# Reading a Nanobody Interface, Mutation by Mutation

## The target and the starting design

The target is an HPt domain-containing protein from *Alteromonas*. HPt domains pass phosphate groups along bacterial signalling chains. The sequence used here may be one domain of a longer protein.

Target sequence: MNPDTLASQYTNSELWNRSAALGRLAGNETLLNRIADMFIAQIGQKQSQLQSAIDAEDAEAIRFESHSIKGVSGDVGADAVRQKSAEMEQLAKLGVLEDMPEHMLQLSVLIRATTMLMEKK

The binder is a nanobody, a single antibody domain that reaches its target mainly through three loops: CDR1, CDR2 and CDR3. Residues are numbered sequentially along each chain.

Starting binder sequence: QVQLVESGGGLVQAGGSLRLSCAASGRDFIALRMGWFRQAPGKEREFVAVVGLLGGPTDYAHSVKGRFTISRDNAKNTVYLQMNSLKPEDTAVYYCAVKELSSSGSEYDYWGQGTQVTVSS

A model of the two together, with the target as the first chain:
Amino acid sequence: MNPDTLASQYTNSELWNRSAALGRLAGNETLLNRIADMFIAQIGQKQSQLQSAIDAEDAEAIRFESHSIKGVSGDVGADAVRQKSAEMEQLAKLGVLEDMPEHMLQLSVLIRATTMLMEKK
Amino acid sequence: QVQLVESGGGLVQAGGSLRLSCAASGRDFIALRMGWFRQAPGKEREFVAVVGLLGGPTDYAHSVKGRFTISRDNAKNTVYLQMNSLKPEDTAVYYCAVKELSSSGSEYDYWGQGTQVTVSS
Repeated sequence: MNPDTLASQYTNSELWNRSAALGRLAGNETLLNRIADMFIAQIGQKQSQLQSAIDAEDAEAIRFESHSIKGVSGDVGADAVRQKSAEMEQLAKLGVLEDMPEHMLQLSVLIRATTMLMEKK
Repeated sequence: QVQLVESGGGLVQAGGSLRLSCAASGRDFIALRMGWFRQAPGKEREFVAVVGLLGGPTDYAHSVKGRFTISRDNAKNTVYLQMNSLKPEDTAVYYCAVKELSSSGSEYDYWGQGTQVTVSS
């Protein structure tokens, strides 16, 4: 799948719903920006760790790193990233690794699209 | 110093409902992730449900999906667990857990003392 085509299949609210997130913070934009910046700062290393686990075909490491990405994306309401990482976690639990490189490409595209929305804050 | 106080536990017949609450208090404290865990006698503590500060996707253990609903009130720093269609196997001590916004880890930083839920057949 073409990475640019994948991102176009998602709405902004599926990637990151800034308006809803701001509403939950009673309009506190400073806090919202702080939370978004923390996600942006930590997600790159987690991507690298997951890629390394996939390169090693290490199912338990893939499960662990996918779970970590699922957690932090859930914390900030990054729905598309959370759903894809949850799928990868489940496949890793089952030892189904055949398509992990394609799943990783898709995850990376979704992370980039989501962080671009967060940076426009 | 952050304190977590669970309430709402008790004795209920199978098929009944309970609503648990966990209020978090502390100076300059922001709960990024709030969740519920439970521990039945003789078993390890297990994940039940989790919700993030920005509202985003929630997650549930398979055994409680469709019966339990997690929610949070950010103004009160309080997380709730609505438990419907209770079964005897839901009997456990239920613990609230919180990850603070400023922490660097992916684990929970603070835990409540627990509230007993007993479901009679």

Every structure here, and the direction of every binding change, is a computed prediction that no measurement has confirmed.

In the starting model, the nanobody sits on a mostly helical face of the target. CDR2 supplies a greasy centre: binder Leu54 lies among target Ala21, Leu25, Leu32, Ile35 and Val76, with binder Leu53 beside it on Leu25 and Ile35. From CDR3, binder Leu101 covers target Ile35 and Met38, while Ser102 hydrogen-bonds to target Arg34. Charges frame this centre: binder Arg33 (CDR1) pairs with target Asp75, and binder Asp59 (CDR2) with target Lys70. Binder Ile30 and Leu32, both in CDR1, rest on target Leu31 and Asp75.

Each mutant below is compared with the parent sequence, meaning the best design so far. Try to answer each question before reading on.

## L53F/S106A

Does L53F/S106A compromise recognition of the target?

Prediction: Yes, recognition is badly compromised, and the parent sequence stays. In the parent, binder Leu53 rests on target Leu25 and Ile35, while Ser106 (CDR3) only grazes target Ser68. The mutant has no reliably modelled placement. Phenylalanine is bulkier than leucine and may not fit here, but the two mutations came together, so the blame cannot be divided.

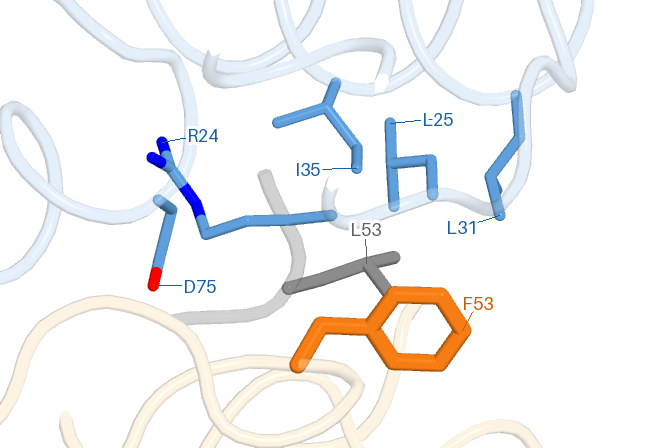
Close-up of L53F, with the old side chain in gray, the new one in orange and target residues Arg24, Leu25, Leu31, Ile35 and Asp75 in blue. In every panel, a dashed line is a polar contact in that particular model; the text follows the consensus of the predictions, so the two can differ.

## L54W

Rate L54W as positive, negative, or null for affinity.

Prediction: Negative, most likely, and by a large margin; the parent sequence is kept. Binder Leu54 is the CDR2 residue surrounded by target Ala21, Leu25, Leu32, Ile35 and Val76, and its backbone hydrogen-bonds to target Arg24. With tryptophan, the model finds no dependable pose. Tryptophan is nonpolar enough, so its much larger size is the likelier problem.

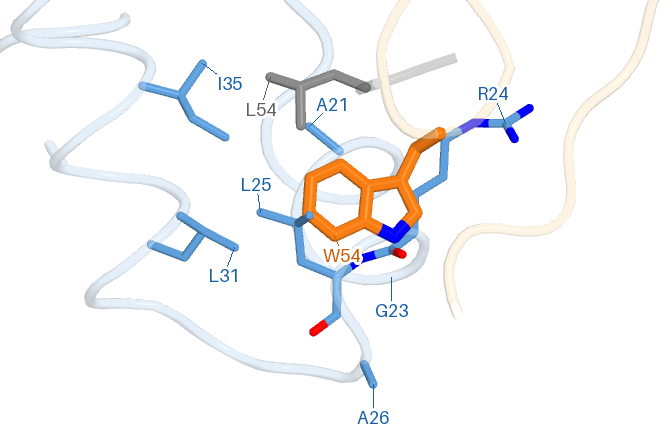
Close-up of L54W, laid onto the earlier design's pose, near target residues Ala21, Arg24, Leu25 and Ile35.

## L54D/S102I

Does the L54D/S102I variant still hold onto the target as well as before?

Prediction: No, it holds on far less well, so the parent sequence is unchanged. Position 54 now offers a negative charge to a largely nonpolar patch of the target, which probably hurts. At position 102 in CDR3, isoleucine cannot make the side-chain hydrogen bonds that serine can. The interface is not confidently modelled, and the two effects cannot be separated.

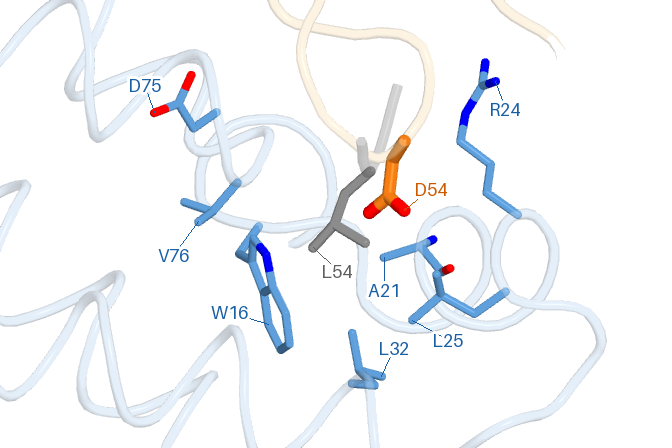
Close-up of L54D, laid onto the earlier design's pose, near target residues Ala21, Leu25, Leu32 and Val76.

## P57F/D59F

Does P57F/D59F cost us anything in binding to the target?

Prediction: Yes, a great deal of binding is lost, and the parent sequence stands. Both residues are in CDR2. Binder Pro57 leaves target Gly77, Asp79 and Arg82, and Phe57 settles on Gly74 instead. Binder Asp59 gives up its salt bridge with target Lys70, and Phe59 merely brushes Arg82. Ser102's hydrogen bond to target Arg34 also disappears. Phenylalanine has no charge to offer Lys70, a plausible part of the loss, though the pair was tried only together.

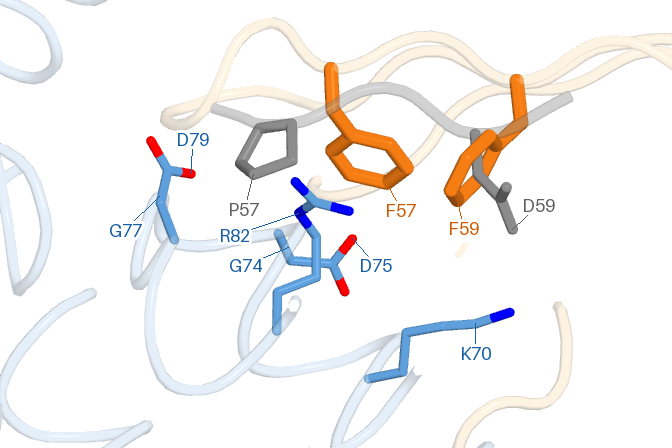
Close-up of P57F and D59F near target residues Lys70, Gly74, Gly77, Asp79 and Arg82.

## R33Y/S106V

Briefly: R33Y/S106V and binding?

Prediction: Impairs it severely; the parent sequence remains. Binder Arg33, in CDR1, packs against target Asp75 and forms a salt bridge with it. Tyrosine is neutral and cannot replace that charge pairing, which may explain much of the drop. Ser106 had only a marginal contact with target Ser68. Still, the mutant's pose is unreliable and the mutations were not tested apart.

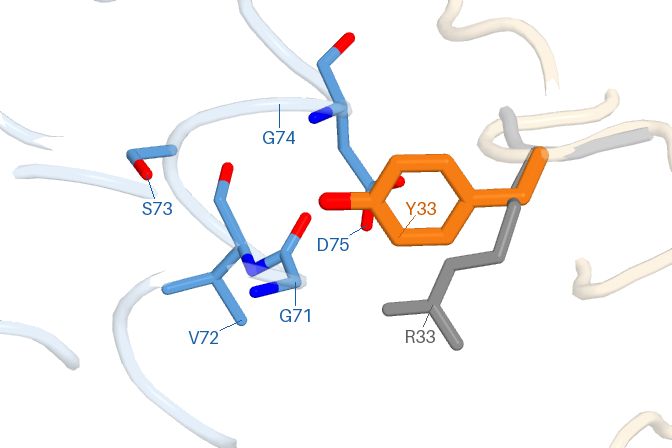
Close-up of R33Y, laid onto the earlier design's pose, near target residues Gly71, Gly74 and Asp75.

## L101N

If L101N were adopted, would it be worth keeping for binding purposes?

Prediction: No, binding declines sharply with it, and the parent sequence is retained. Binder Leu101, in CDR3, covers target Ile35 and Met38. Asn101 only skims Arg34 and Met38. Binder Leu32 picks up Ile35, but Pro57 loses Gly77 and Ser102 loses its hydrogen bond to Arg34. Asparagine is polar, so it is probably a poor partner for this greasy patch.

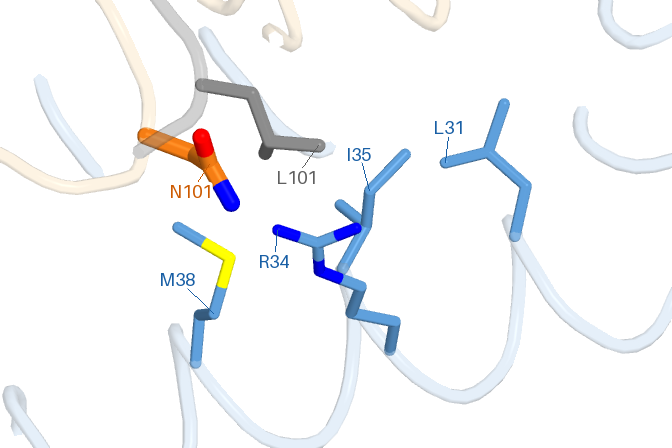
Close-up of L101N near target residues Leu31, Arg34, Ile35 and Met38.

## L101P

Does L101P compromise recognition of the target?

Prediction: Yes, recognition is strongly compromised, and the parent sequence carries on. The same CDR3 position is at stake, with the same target partners, Ile35 and Met38. Proline is nonpolar, so polarity is not the issue this time. It is smaller than leucine and more rigid, which may leave the patch poorly covered. No trustworthy pose emerges to show the detail.

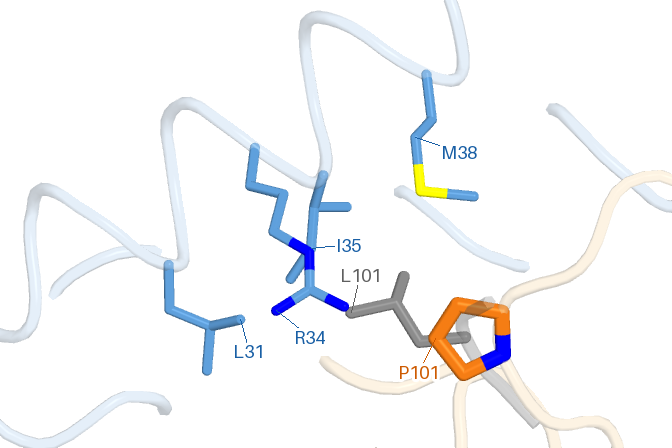
Close-up of L101P, laid onto the earlier design's pose, near target residues Arg34, Ile35 and Met38.

## I30L

Rate I30L as positive, negative, or null for affinity.

Prediction: Negative, most likely, and strongly so; the parent sequence keeps its isoleucine. Binder Ile30 sits in CDR1 against target Leu31. Leucine has the same number of carbons and is just as nonpolar, differing only in where its chain branches. The model gives no confident placement for the mutant, and the contacts do not explain so large a penalty.

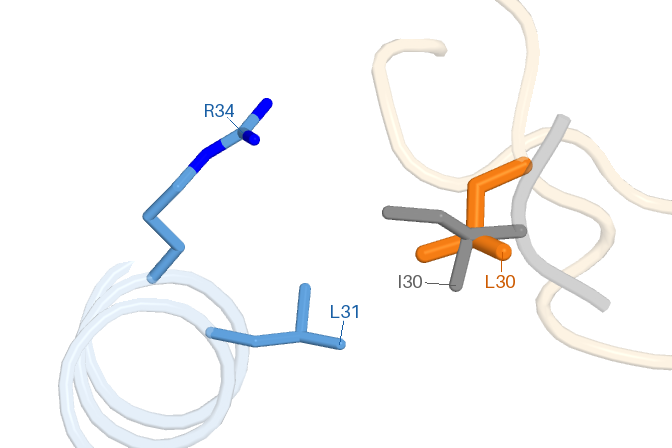
Close-up of I30L near target residues Leu31 and Arg34.

## G55L

Does the G55L variant still hold onto the target as well as before?

Prediction: Yes, and even better, so this mutant becomes the parent sequence. Binder Gly55, in CDR2, hardly meets target Arg24. Leu55 reaches Gly77 and Asp79, probably because it has a side chain to reach with. Neighbouring Thr58 gains packing on Gly74 and Arg82, plus a backbone hydrogen bond to Arg82. In exchange, Leu53 leaves Ile35, and Pro57 leaves Gly77 and Asp79.

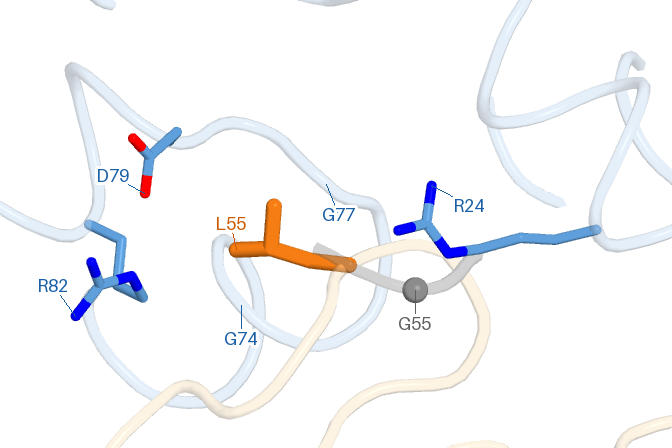
Close-up of G55L near target residues Arg24, Gly74, Gly77, Asp79 and Arg82.

## G56Q

Does G56Q cost us anything in binding to the target?

Prediction: Yes, much binding is lost, and the parent sequence, now with Leu55, stays. Binder Gly56 is next door in CDR2 and scarcely contacts target Arg24. Gln56 gains visible contacts: it packs on Gly74 and hydrogen-bonds to the backbone of Asp75. Yet the whole pose shifts, Leu55 loses Gly77 and Asp79, and Arg33 loses its packing on Gly71. The larger side chain may force that shift. New contacts alone do not guarantee a better binder.

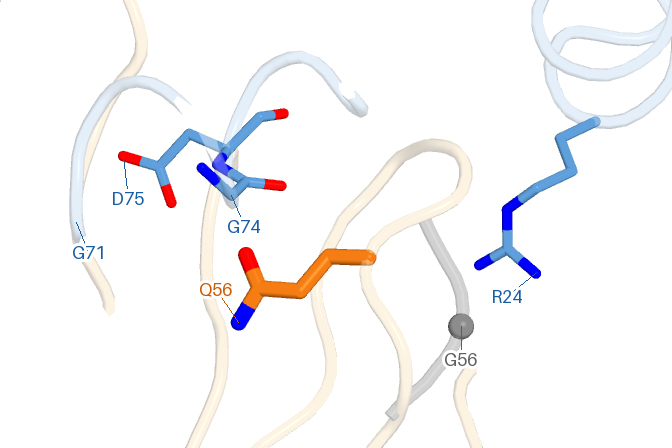
Close-up of G56Q near target residues Arg24, Gly71, Gly74 and Asp75.

## L32I/L55G

Briefly: L32I/L55G and binding?

Prediction: Improves it, and the double mutant becomes the parent sequence. In CDR1, Ile32 packs on target Asp75 just as Leu32 did. In CDR2, position 55 returns to glycine, trading packing on Gly77 and Asp79 for faint contacts with several target residues. The listed contacts do not explain the gain, and this comparison cannot say which mutation delivers it.

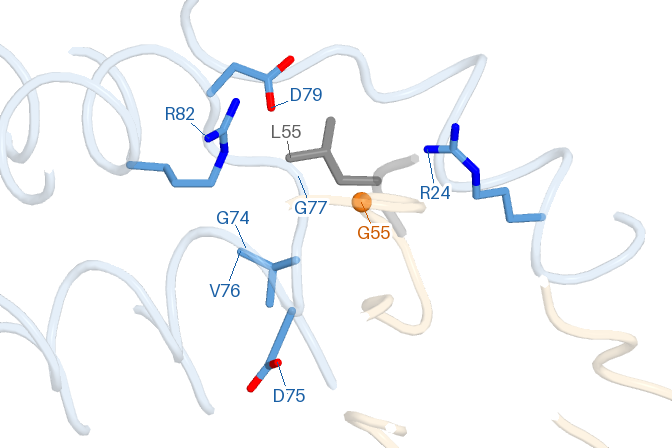
Close-up of L55G near target residues Arg24, Gly74, Asp75, Gly77 and Asp79.

## G52A

If G52A were adopted, would it be worth keeping for binding purposes?

Prediction: No, binding falls steeply with it; the parent sequence is unchanged. Binder Gly52, in CDR2, lies lightly against target Gly74 and Asp75. Ala52 packs on Asp75, but Leu53 loses its backbone-to-backbone hydrogen bond with that same residue, and Glu107 (CDR3) loses its packing on target His67. Even one added methyl group is perhaps too much bulk here.

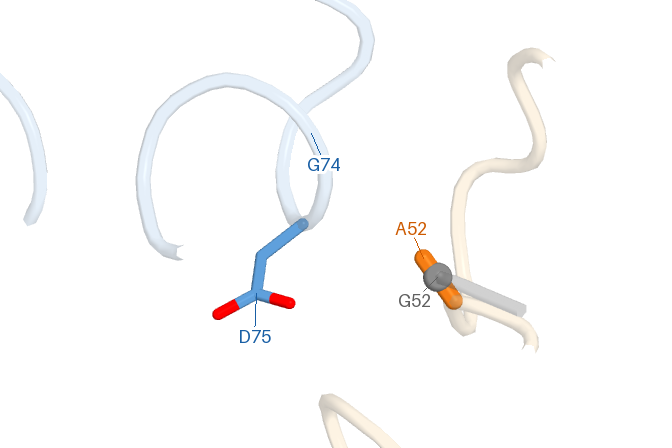
Close-up of G52A near target residues Gly74 and Asp75.

## G56K/E107S

Does G56K/E107S compromise recognition of the target?

Prediction: Yes, recognition is heavily compromised, and the parent sequence persists. Binder Glu107 both packs on target His67 and hydrogen-bonds to it, while Gly56 just touches Arg24. Serine is shorter than glutamate and uncharged, so it may not reach His67 in the same way. Lysine also adds bulk and charge at position 56. With no reliable pose, the shares of blame stay unknown.

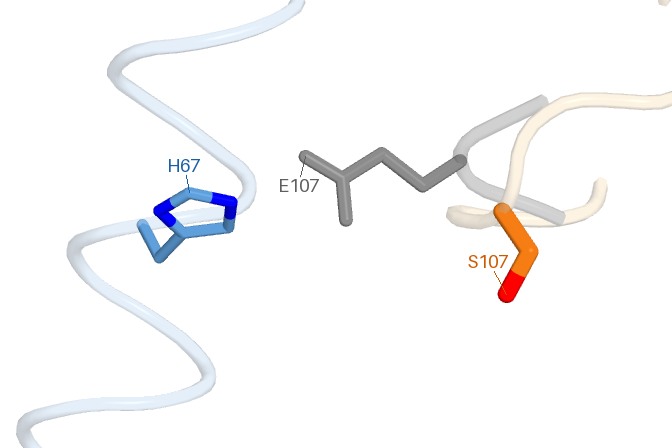
Close-up of E107S, laid onto the earlier design's pose, near target residue His67.

## L53Y

Rate L53Y as positive, negative, or null for affinity.

Prediction: Negative, most likely, with a large drop; the parent sequence holds its place. Binder Leu53 now packs on target Leu25 and shares a backbone-to-backbone hydrogen bond with Asp75. Tyrosine is larger and carries a polar hydroxyl, so it is likely to suit this spot less well. The model does not settle on a pose that would show what happens to either contact.

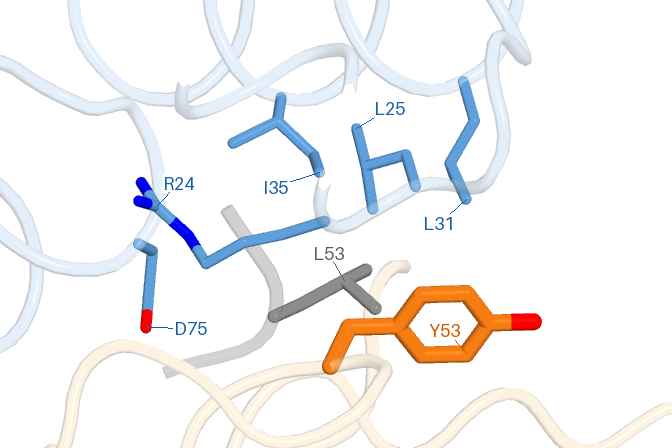
Close-up of L53Y near target residues Leu25, Leu31, Ile35 and Asp75.

## I32F/L101F

Does the I32F/L101F variant still hold onto the target as well as before?

Prediction: No, it holds on far less well, and the parent sequence is kept. Phe101 keeps target Ile35 and Met38 and adds Phe39, Val72 and Asp75, plus a backbone hydrogen bond to Gln42. But Phe32 has no steady contact, and the pose shifts. Leu54 loses Ala21 and its hydrogen bond to Arg24, and Leu53 loses its backbone bond with Asp75. The added aromatic bulk may drive the shift, though from which position is unclear.

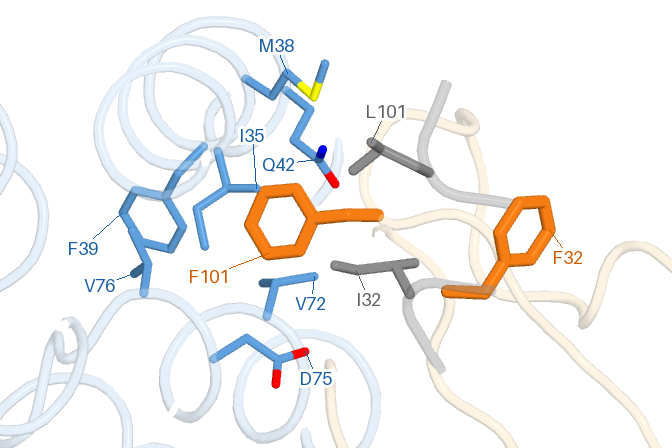
Close-up of L101F and I32F, with the old binder laid onto the new pose, near target residues Ile35, Met38, Phe39, Val72 and Asp75.

## I30L, with Ile32 in place

Does I30L cost us anything in binding to the target?

Prediction: No cost; binding holds at about the same level, and the parent sequence stays as it is. Leu30 packs on target Leu31, as Ile30 does. Two nonpolar side chains of equal size plausibly do the same job here. The earlier I30L mutant, made when position 32 was leucine, fared far worse, so the surrounding sequence seems to matter.

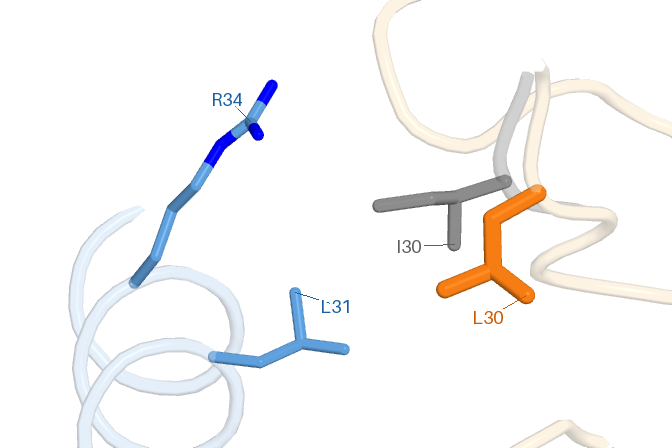
Close-up of I30L near target residues Leu31 and Arg34.

## The best design

The best design overall is the L32I/L55G mutant. Because position 55 has returned to glycine, it differs from the starting design only by L32I, and it is predicted to bind far better.

Final binder sequence: QVQLVESGGGLVQAGGSLRLSCAASGRDFIAIRMGWFRQAPGKEREFVAVVGLLGGPTDYAHSVKGRFTISRDNAKNTVYLQMNSLKPEDTAVYYCAVKELSSSGSEYDYWGQGTQVTVSS

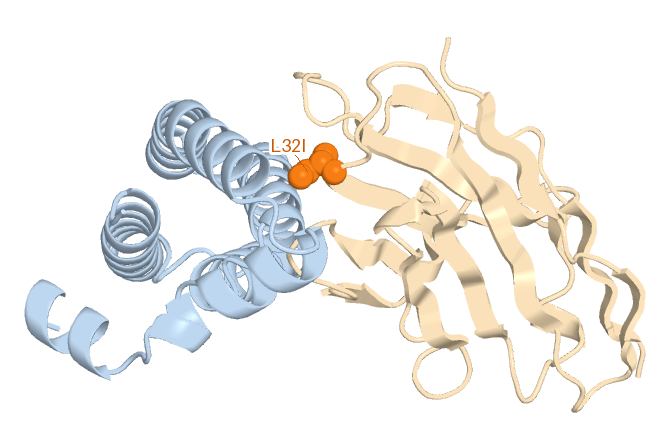
The whole final complex, target pale blue and binder pale orange, with the side chain that differs from the start shown as orange spheres.

## What this target wants from a binder

The predictions favor a compact, nonpolar centre. Leucine is the best choice tried at binder position 54, against target Ala21, Leu25, Ile35 and Val76; tryptophan fails there alone, and aspartate fails alongside S102I. Leucine also leads at 101, over target Ile35 and Met38, where asparagine and proline each fail. Phenylalanine at 101 was tried only with I32F, so it remains an open question. At 53, leucine is favored over tyrosine, and probably over phenylalanine.

Around that centre, the predictions favor keeping Arg33 for target Asp75, Asp59 for Lys70, Ser102 for Arg34 and Glu107 for His67. The charges and hydrogen bonds make sense, but each of these residues was changed only alongside another, so its own worth is unproven.

Small residues matter too. Glycine is favored at 52 and 56, where added side chains coincide with large predicted losses. Position 55 is more forgiving, since both glycine and leucine appear in improved designs. In CDR1, isoleucine at 32 is favored over leucine for reasons the contacts do not reveal, and position 30 accepts isoleucine or leucine once Ile32 is present.

What to avoid, then, is bulk in the tight parts of CDR2, polar or charged groups in the greasy centre, and any new contact that shifts the whole pose.